An arginine on a surface helix of 5-carboxymethyl-2-hydroxymuconate Delta-isomerase, from Gammaproteobacteria, offered an antibody Fv both a charged tip and a long aliphatic stem. The structures and binding effects described here were computed, and only experiments could confirm them.

Target sequence: MPHFVIDCAQEVLEGRDQQAVLRALHQAALASGLFNEAAIKVRINSYATYLAGGSQDPFIHLFAHILDGRTADQRAELSKLMVAELTRLFPEVPKIAANVYEMSRQDYVSRQMLESGDGH

Starting Fv: VH: QVQLVQSGAEVKKPGSSVKVSCKASGYTFANYFTSWVRQAPGQGLEYLGIILLKRNSINYNEKFKGRVTITADKSTSTAYMELSSLRSEDTAVYYCARGTIGKSGEPIDNDVWGQGTMVTVSS VL: DVVMTQSPLSLPVTLGQPASISCRSSQSLPPVLLSKILYWFQQRPGQSPRRLIYEGSNRDSGVPDRFSGSGSGTDFTLKISRVEAEDVGVYYCMQAYPGRYTFGQGTKLEIK

Predicted structure:
Amino acid sequence: MPHFVIDCAQEVLEGRDQQAVLRALHQAALASGLFNEAAIKVRINSYATYLAGGSQDPFIHLFAHILDGRTADQRAELSKLMVAELTRLFPEVPKIAANVYEMSRQDYVSRQMLESGDGH
Amino acid sequence: QVQLVQSGAEVKKPGSSVKVSCKASGYTFANYFTSWVRQAPGQGLEYLGIILLKRNSINYNEKFKGRVTITADKSTSTAYMELSSLRSEDTAVYYCARGTIGKSGEPIDNDVWGQGTMVTVSS
Amino acid sequence: DVVMTQSPLSLPVTLGQPASISCRSSQSLPPVLLSKILYWFQQRPGQSPRRLIYEGSNRDSGVPDRFSGSGSGTDFTLKISRVEAEDVGVYYCMQAYPGRYTFGQGTKLEIK
């Protein structure tokens, strides 16, 4: 159920093994203890055209979309974990941030939920 | 043979600056991190900063930001650390060290060290 | 600032006996990150530091297998299973969070 969506400047990814980056972020999300591994989805959107603070300084932002039911402290610790991991991977990028959005369980549906008749 | 060879010892007056060199051999200099660490007499290790030319990456210890300048010359495979506004407490051995790049692109630091450069600041 | 606290600061050990050095971080980073950025160095008298362990538990090439690194959370340990005469020196842990690399105070290992 959790989606970790990374938006970044295209040049941040130059010379990178993007699958290795995604695996590192996946492992960080798993290590939070909040999610089943099979439910974690991580992906990168890169932008050739952008401004950050009015200039073309490189940036990375991670959006975490998770089901409701976690505490504010758990969400804050998740954001801290993901920013710390991104900083370790991209020490040359000073503009790194993340936030957590909650998805309502009442309107979240997966194919698996429909086919099993059970909630996840 | 991976090796880092540093410039010789220096004696400096307070208020001056010092520039220590670190010449790399046995590897493609631009593709590896180079960090700077110092050790005051009888004391432990203190980090100054790190550079990677391939990514235009330079990070400084915030304690020294504004006094430390780290540069590198790809054509001579040489890193430099310059410390300005010297004080007696800057008396230390200054080391450079190499770092490699991990699978995910992260630094894996300080696998090979230079011999150290003694910098003495006295009036 | 991040403080790395080593214990003990002085460690007299009999030849052939085990030795254990603890390192604790004041940094509130998540435990999985700390294990990825934790290093151990050895500095023999009059020499430059030498890396022993990188990223928590990985032993460098040429480092004897009697050296091992372990730990979780904010607490990490360097172990020497059987101390030898050439192990005399000062041992430092380091955490490598970008822009905030910090070393422990050092542990002086001596043969008794």

Numbering is sequential along each chain. Antibody residues are marked VH or VL, and unmarked residues belong to the target. At the start, VL lay along the helix bearing that arginine, Arg88, while VH reached the loops around Arg16 and Pro91.

Trial 1 combined VH p.Ser57Phe + VH p.Glu106Gly. The serine, in CDR-H2, had rested on Glu92; the glutamate, in CDR-H3, had touched Leu89 and formed a salt bridge with Arg88. The variant was predicted to bind far more tightly and became the running best. The phenylalanine covered both Pro91 and Glu92, while the glycine surrendered the bridge and neighbouring VH Pro107 gained Leu89. Broader nonpolar contact may have outweighed the lost ion pair, though neither mutation was tested alone.

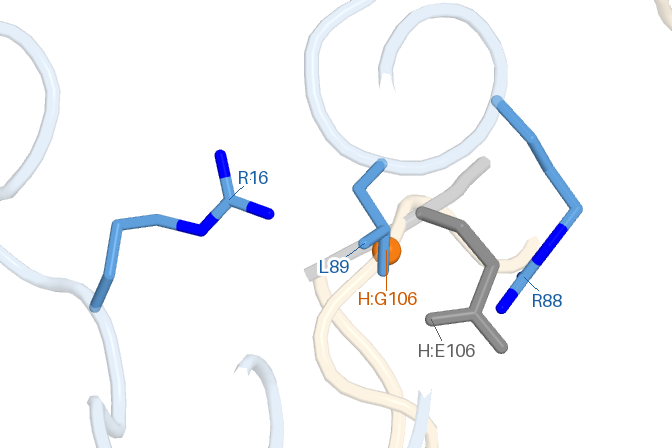
VH p.Glu106Gly, with the old residue gray, the new one orange, and target Arg16, Arg88 and Leu89 blue. Each close-up shows one of several predicted models, with close polar atoms joined by dashes; some don't hold up in repeat predictions, and the text doesn't count them.

Trial 2 introduced VH p.Asp109Tyr at a CDR-H3 position with no lasting target contact. It came out ahead in the prediction and was carried forward. The tyrosine only grazed Pro91, and VL Pro30 gained Ala84. These small changes did not clearly explain the improvement, though removing a charge near the interface may have helped.

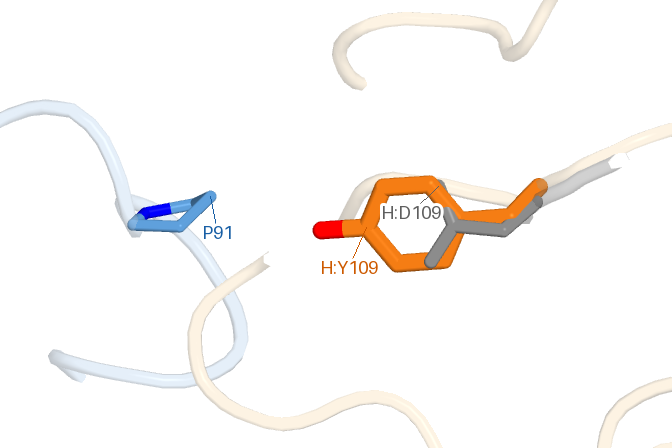
VH p.Asp109Tyr beside Pro91.

Trial 3 made VH p.Gly105Ser + VL p.Val32Phe + VL p.Leu33Ile. The glycine had brushed the surface around Ala20; in CDR-L1, the valine had met Ala31 and the leucine Ala84 and Glu85. Predicted binding was about the same, so the running best stood. The phenylalanine spread onto Gln27, Ala28 and Leu81, but VL Lys36 lost its salt bridge with Glu85, perhaps cancelling any benefit.

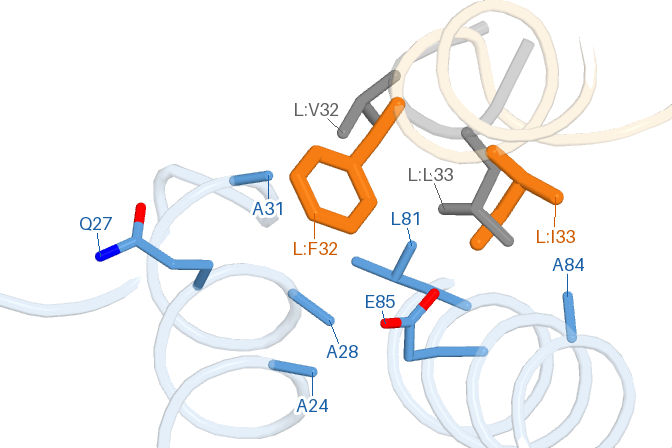
VL p.Val32Phe + VL p.Leu33Ile near Gln27, Ala31, Leu81 and Glu85.

Trial 4 joined VH p.Lys103Pro + VL p.Leu33Ile + VL p.Pro98Ala. The lysine had skimmed Asp17 and Ala20, the leucine had lain on Ala84 and Glu85, and the CDR-L3 proline on Thr87 and Pro91. This was a better predicted binder, and all three mutations were kept. The alanine made lighter contact, but the isoleucine reached Arg88, which also gained backbone and side-chain hydrogen bonds from VH Ser104. The new proline may have stiffened CDR-H3 in a suitable shape.

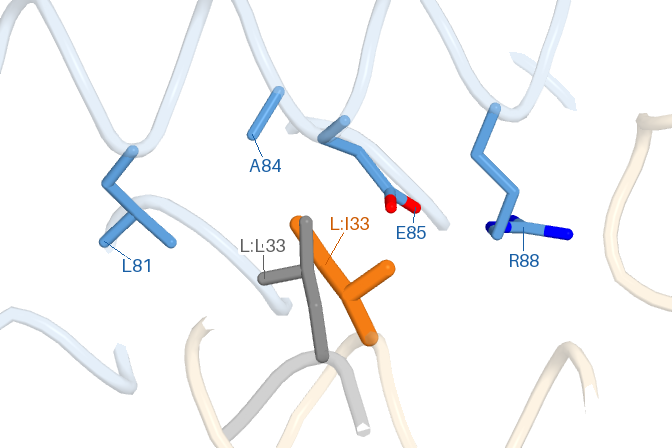
VL p.Leu33Ile with Leu81, Ala84, Glu85 and Arg88.

Trial 5 tested VH p.Pro107Ile + VL p.Leu29Tyr + VL p.Ile33Arg. The proline had covered Leu89 and Pro91, the leucine had grazed Ala84, and the isoleucine had touched Ala84, Glu85 and Arg88. The variant was expected to be a much weaker binder. Both new VL residues lost contact with that helix, VH Ile107 retained only Pro91, and VH Ser104 lost its hydrogen bonds. An arginine probably suited the neighbourhood of positively charged Arg88 poorly.

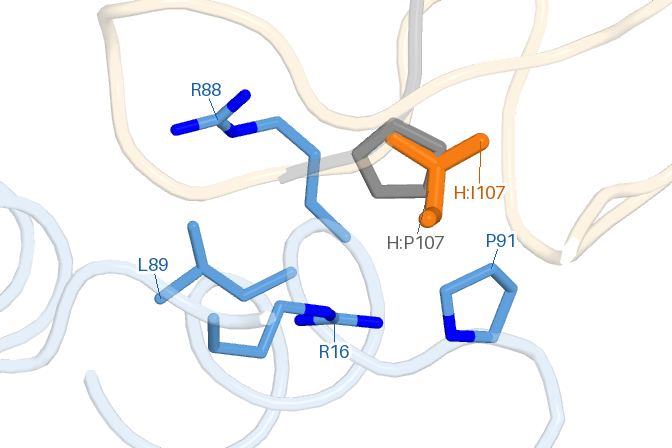
VH p.Pro107Ile among Arg16, Arg88, Leu89 and Pro91.

Trial 6 paired VH p.Phe57Leu + VL p.Ile37Trp, replacing the ring over Pro91 and Glu92 and a CDR-L1 contact with Arg88. It came out far behind in the prediction. Both positions kept their partners and the tryptophan added Ala84, but VH Lys54 lost a salt bridge with Glu14 and VH Ser104 its backbone bond to Arg88. Crowding by tryptophan or thinner coverage by leucine could have been responsible.

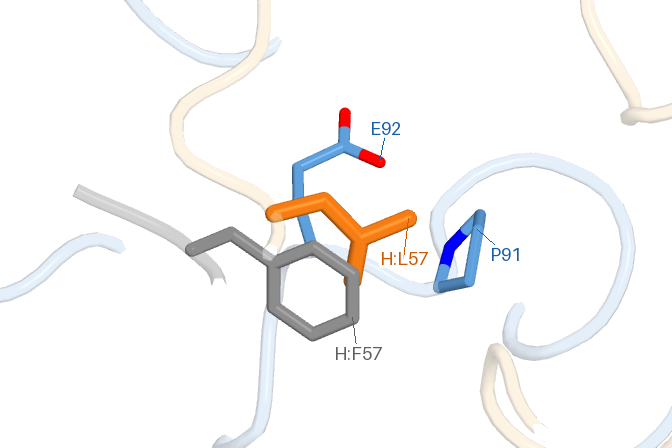
VH p.Phe57Leu beside Pro91 and Glu92.

Trial 7 made VL p.Ile37Leu + VL p.Tyr97Asp. The isoleucine had leaned on Arg88, while the CDR-L3 tyrosine had spanned Ala84, Thr87 and Arg88 and hydrogen-bonded to the Ala84 backbone. The pair was predicted to bind more weakly. The leucine still met Arg88, but the aspartate held no steady contact, suggesting that it was too short and polar to replace the ring.

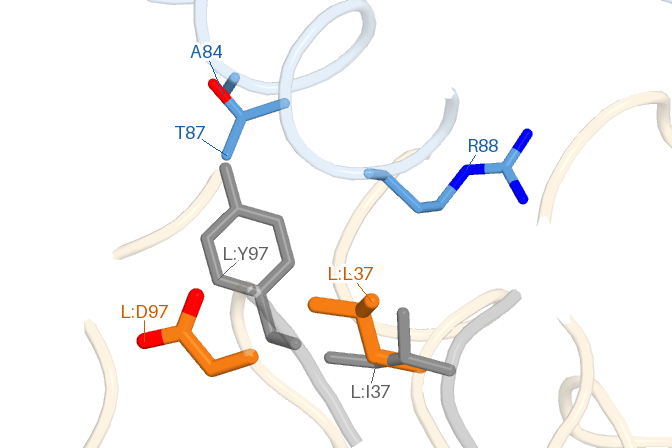
VL p.Ile37Leu + VL p.Tyr97Asp with Ala84, Thr87 and Arg88.

Trial 8 combined VH p.Ser104Asp + VH p.Tyr109Phe + VL p.Tyr97Arg, changing the serine bonded to Arg88, the tyrosine near Pro91 and the tyrosine on the helix. The result was a poorer predicted binder. The aspartate formed a salt bridge with Arg88 but sat near the like-charged Glu85, and neither of the other new residues engaged the target. Repulsion and lost aromatic packing may have outweighed the bridge.

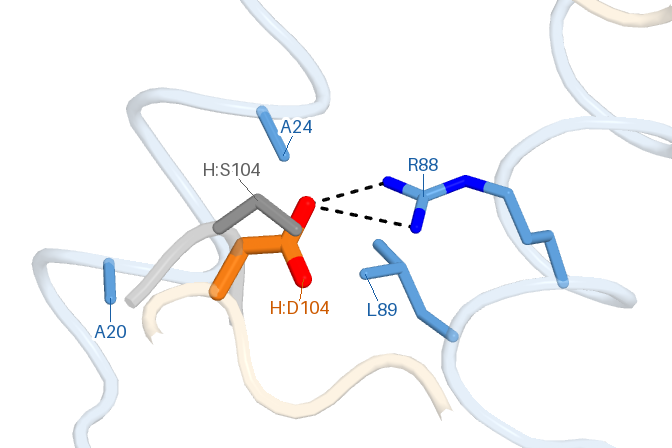
VH p.Ser104Asp near Ala20, Ala24, Arg88 and Leu89.

Trial 9 tested VH p.Pro107Glu + VL p.Ile33Leu, where the proline had rested on Leu89 and Pro91 and the isoleucine on Ala84, Glu85 and Arg88. It was predicted to bind far more weakly. The glutamate paired with Arg16 but approached Glu92, the leucine exchanged Arg88 for Leu81, and VH Ser104 released Arg88. An acid was plausibly costly on this partly nonpolar patch beside another carboxylate.

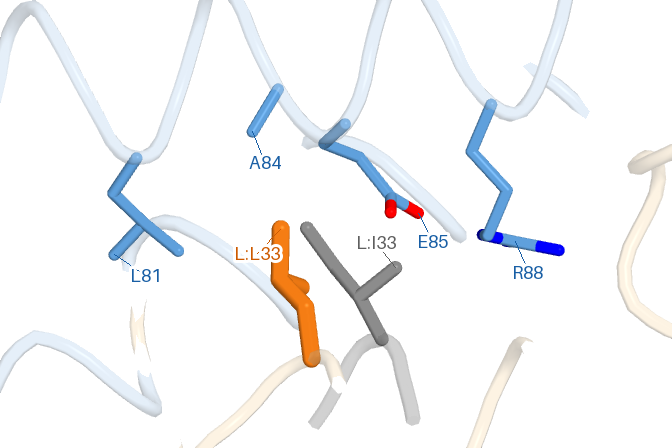
VL p.Ile33Leu with Leu81, Ala84, Glu85 and Arg88.

Trial 10 changed the same proline over Leu89 and Pro91 by itself, with VH p.Pro107Tyr. It came out about level in the prediction and was not kept. The tyrosine lay against Arg16 and Pro91, and VH Phe33 also reached Pro91. This packing may have offset the loss of the Glu14 bridge from VH Lys54 and the backbone bond from VH Ser104.

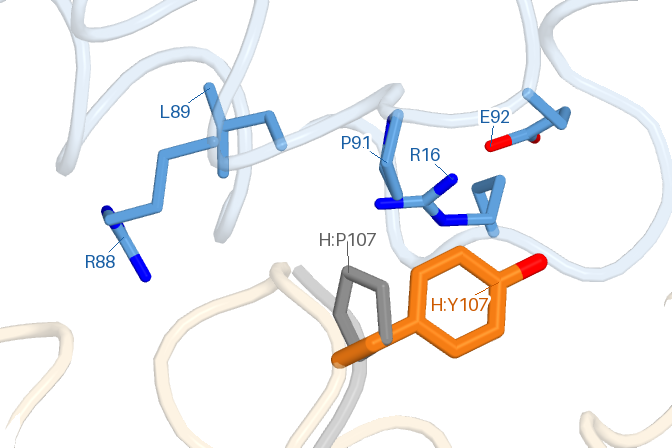
VH p.Pro107Tyr among Arg16, Leu89, Pro91 and Glu92.

Trial 11 introduced VH p.Ile101Tyr at a CDR-H3 contact with Arg16. Predicted binding was essentially unchanged, and the isoleucine stayed. The tyrosine found no stable partner and VL Ile33 slipped off Arg88, implying that neither lost contact contributed much.

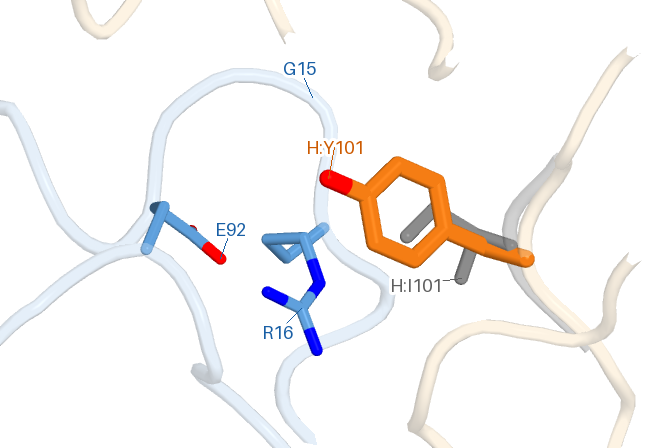
VH p.Ile101Tyr near Gly15, Arg16 and Glu92.

Trial 12 made VH p.Phe57Val + VH p.Ile101Thr + VL p.Ala98Val. The phenylalanine had covered Pro91 and Glu92, the isoleucine had met Arg16, and the alanine had brushed Thr87 and Pro91. The variant was expected to be a weaker binder. VL Val98 settled on Thr87, but the threonine lost Arg16 and VH Val57 lost Pro91. Since the Arg16 contact had seemed dispensable, the missing ring was a likelier cause.

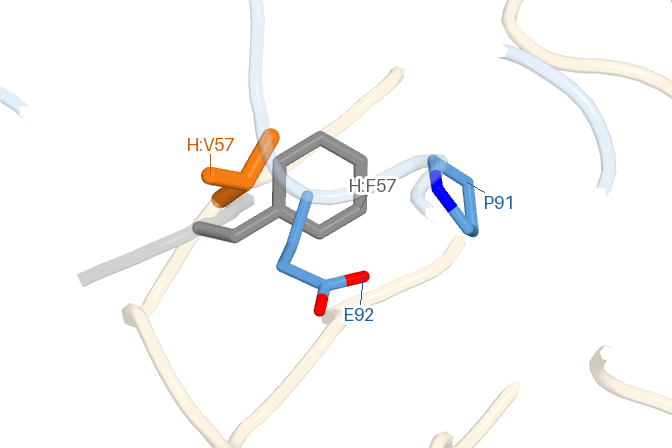
VH p.Phe57Val beside Pro91 and Glu92.

Trial 13 paired VH p.Ser104Phe + VL p.Pro30Val, replacing the serine bonded to Arg88 and the proline against Leu81. It came out behind in the prediction. The phenylalanine merely skimmed Ala20, and the valine Leu81. Hydrogen bonds had apparently been given up with little packing in return.

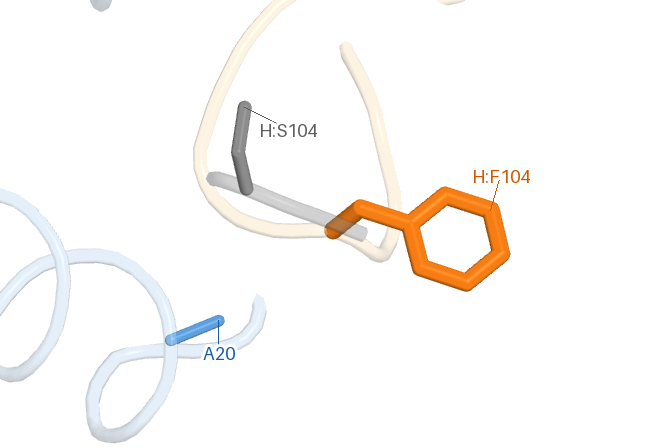
VH p.Ser104Phe near Ala20, with the old binder laid onto the new pose.

Trial 14 combined VH p.Pro103Tyr + VH p.Tyr109His + VL p.Leu29Asp, whose old residues had lightly touched Ala20, Pro91 and Ala84, respectively. This was a much poorer predicted binder. The histidine made no steady contact, although the aspartate bridged to Lys80 and the new tyrosine lay along Gly15 to Asp17. Meanwhile VH Ser104 lost Arg88 and VH Pro107 lost Leu89, so CDR-H3 may have been drawn away from the helix.

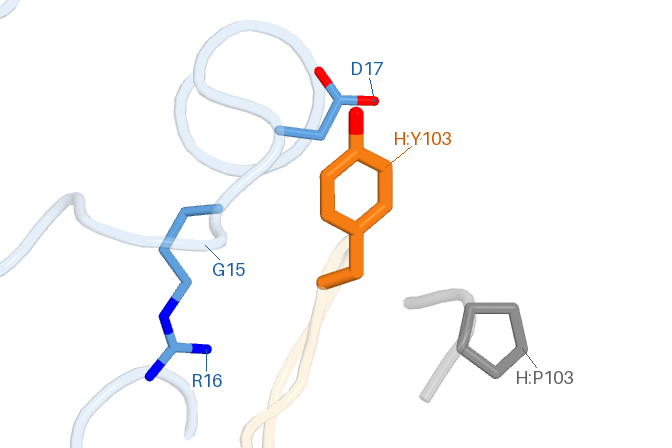
VH p.Pro103Tyr with Gly15, Arg16 and Asp17.

Trial 15 tested VL p.Leu29Val + VL p.Ile37His + VL p.Ala98Ser. The isoleucine had pressed on Arg88, while the leucine had grazed Ala84 and the alanine Thr87 and Pro91. The variant was predicted to bind much more weakly. All three positions kept their partners and CDR-L1 gained packing, but VH lost contacts with Glu14, Arg88 and Glu92. The Fv may have shifted, though local contacts did not explain so large a loss.

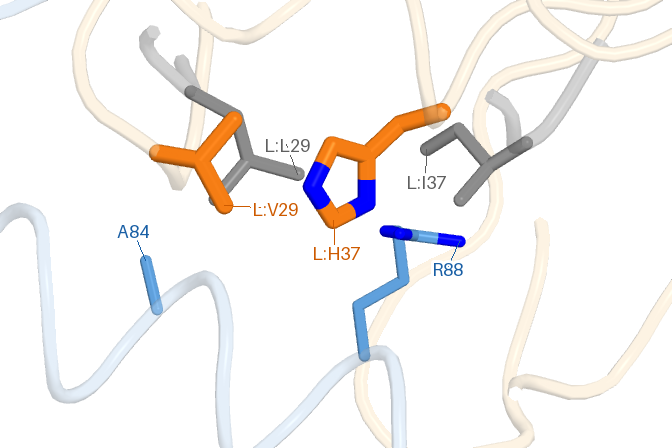
VL p.Leu29Val + VL p.Ile37His beside Ala84 and Arg88.

The best design overall was that of trial 4, predicted to bind far more tightly than the start through a confidently modelled interface. It carried VH p.Ser57Phe + VH p.Lys103Pro + VH p.Glu106Gly + VH p.Asp109Tyr + VL p.Leu33Ile + VL p.Pro98Ala.

Final Fv: VH: QVQLVQSGAEVKKPGSSVKVSCKASGYTFANYFTSWVRQAPGQGLEYLGIILLKRNFINYNEKFKGRVTITADKSTSTAYMELSSLRSEDTAVYYCARGTIGPSGGPIYNDVWGQGTMVTVSS VL: DVVMTQSPLSLPVTLGQPASISCRSSQSLPPVILSKILYWFQQRPGQSPRRLIYEGSNRDSGVPDRFSGSGSGTDFTLKISRVEAEDVGVYYCMQAYAGRYTFGQGTKLEIK

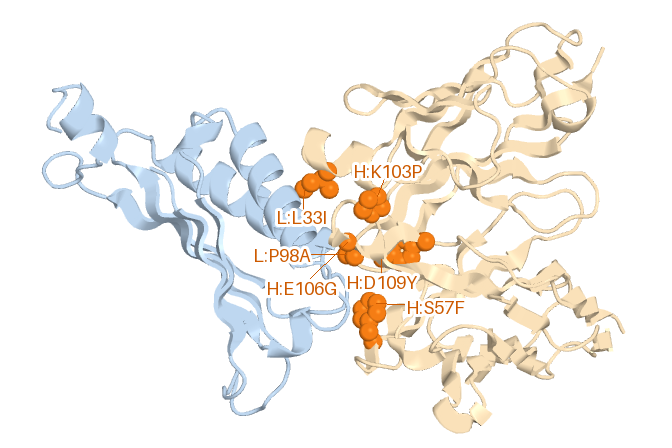
The whole complex, with the target pale blue, the Fv pale orange and side chains differing from the start as orange spheres.

The predictions favored enclosing Arg88, with nonpolar packing from VL Ile33 and VL Ile37, the ring of VL Tyr97, hydrogen bonds from the small VH Ser104 and a salt bridge from VL Glu55. Around Pro91 they favored an aromatic residue at VH 57, proline or tyrosine at VH 107, and tyrosine over aspartate at VH 109, the only gain isolated to one mutation. VH 101 tolerated tyrosine in place of isoleucine.

Judging from combined mutations, the predictions disfavored charge at VL 33, VL 97 and VH 107, smaller side chains at VH 57, rings at VL 37 and VH 104, and peripheral contacts gained at the expense of the hold on Arg88.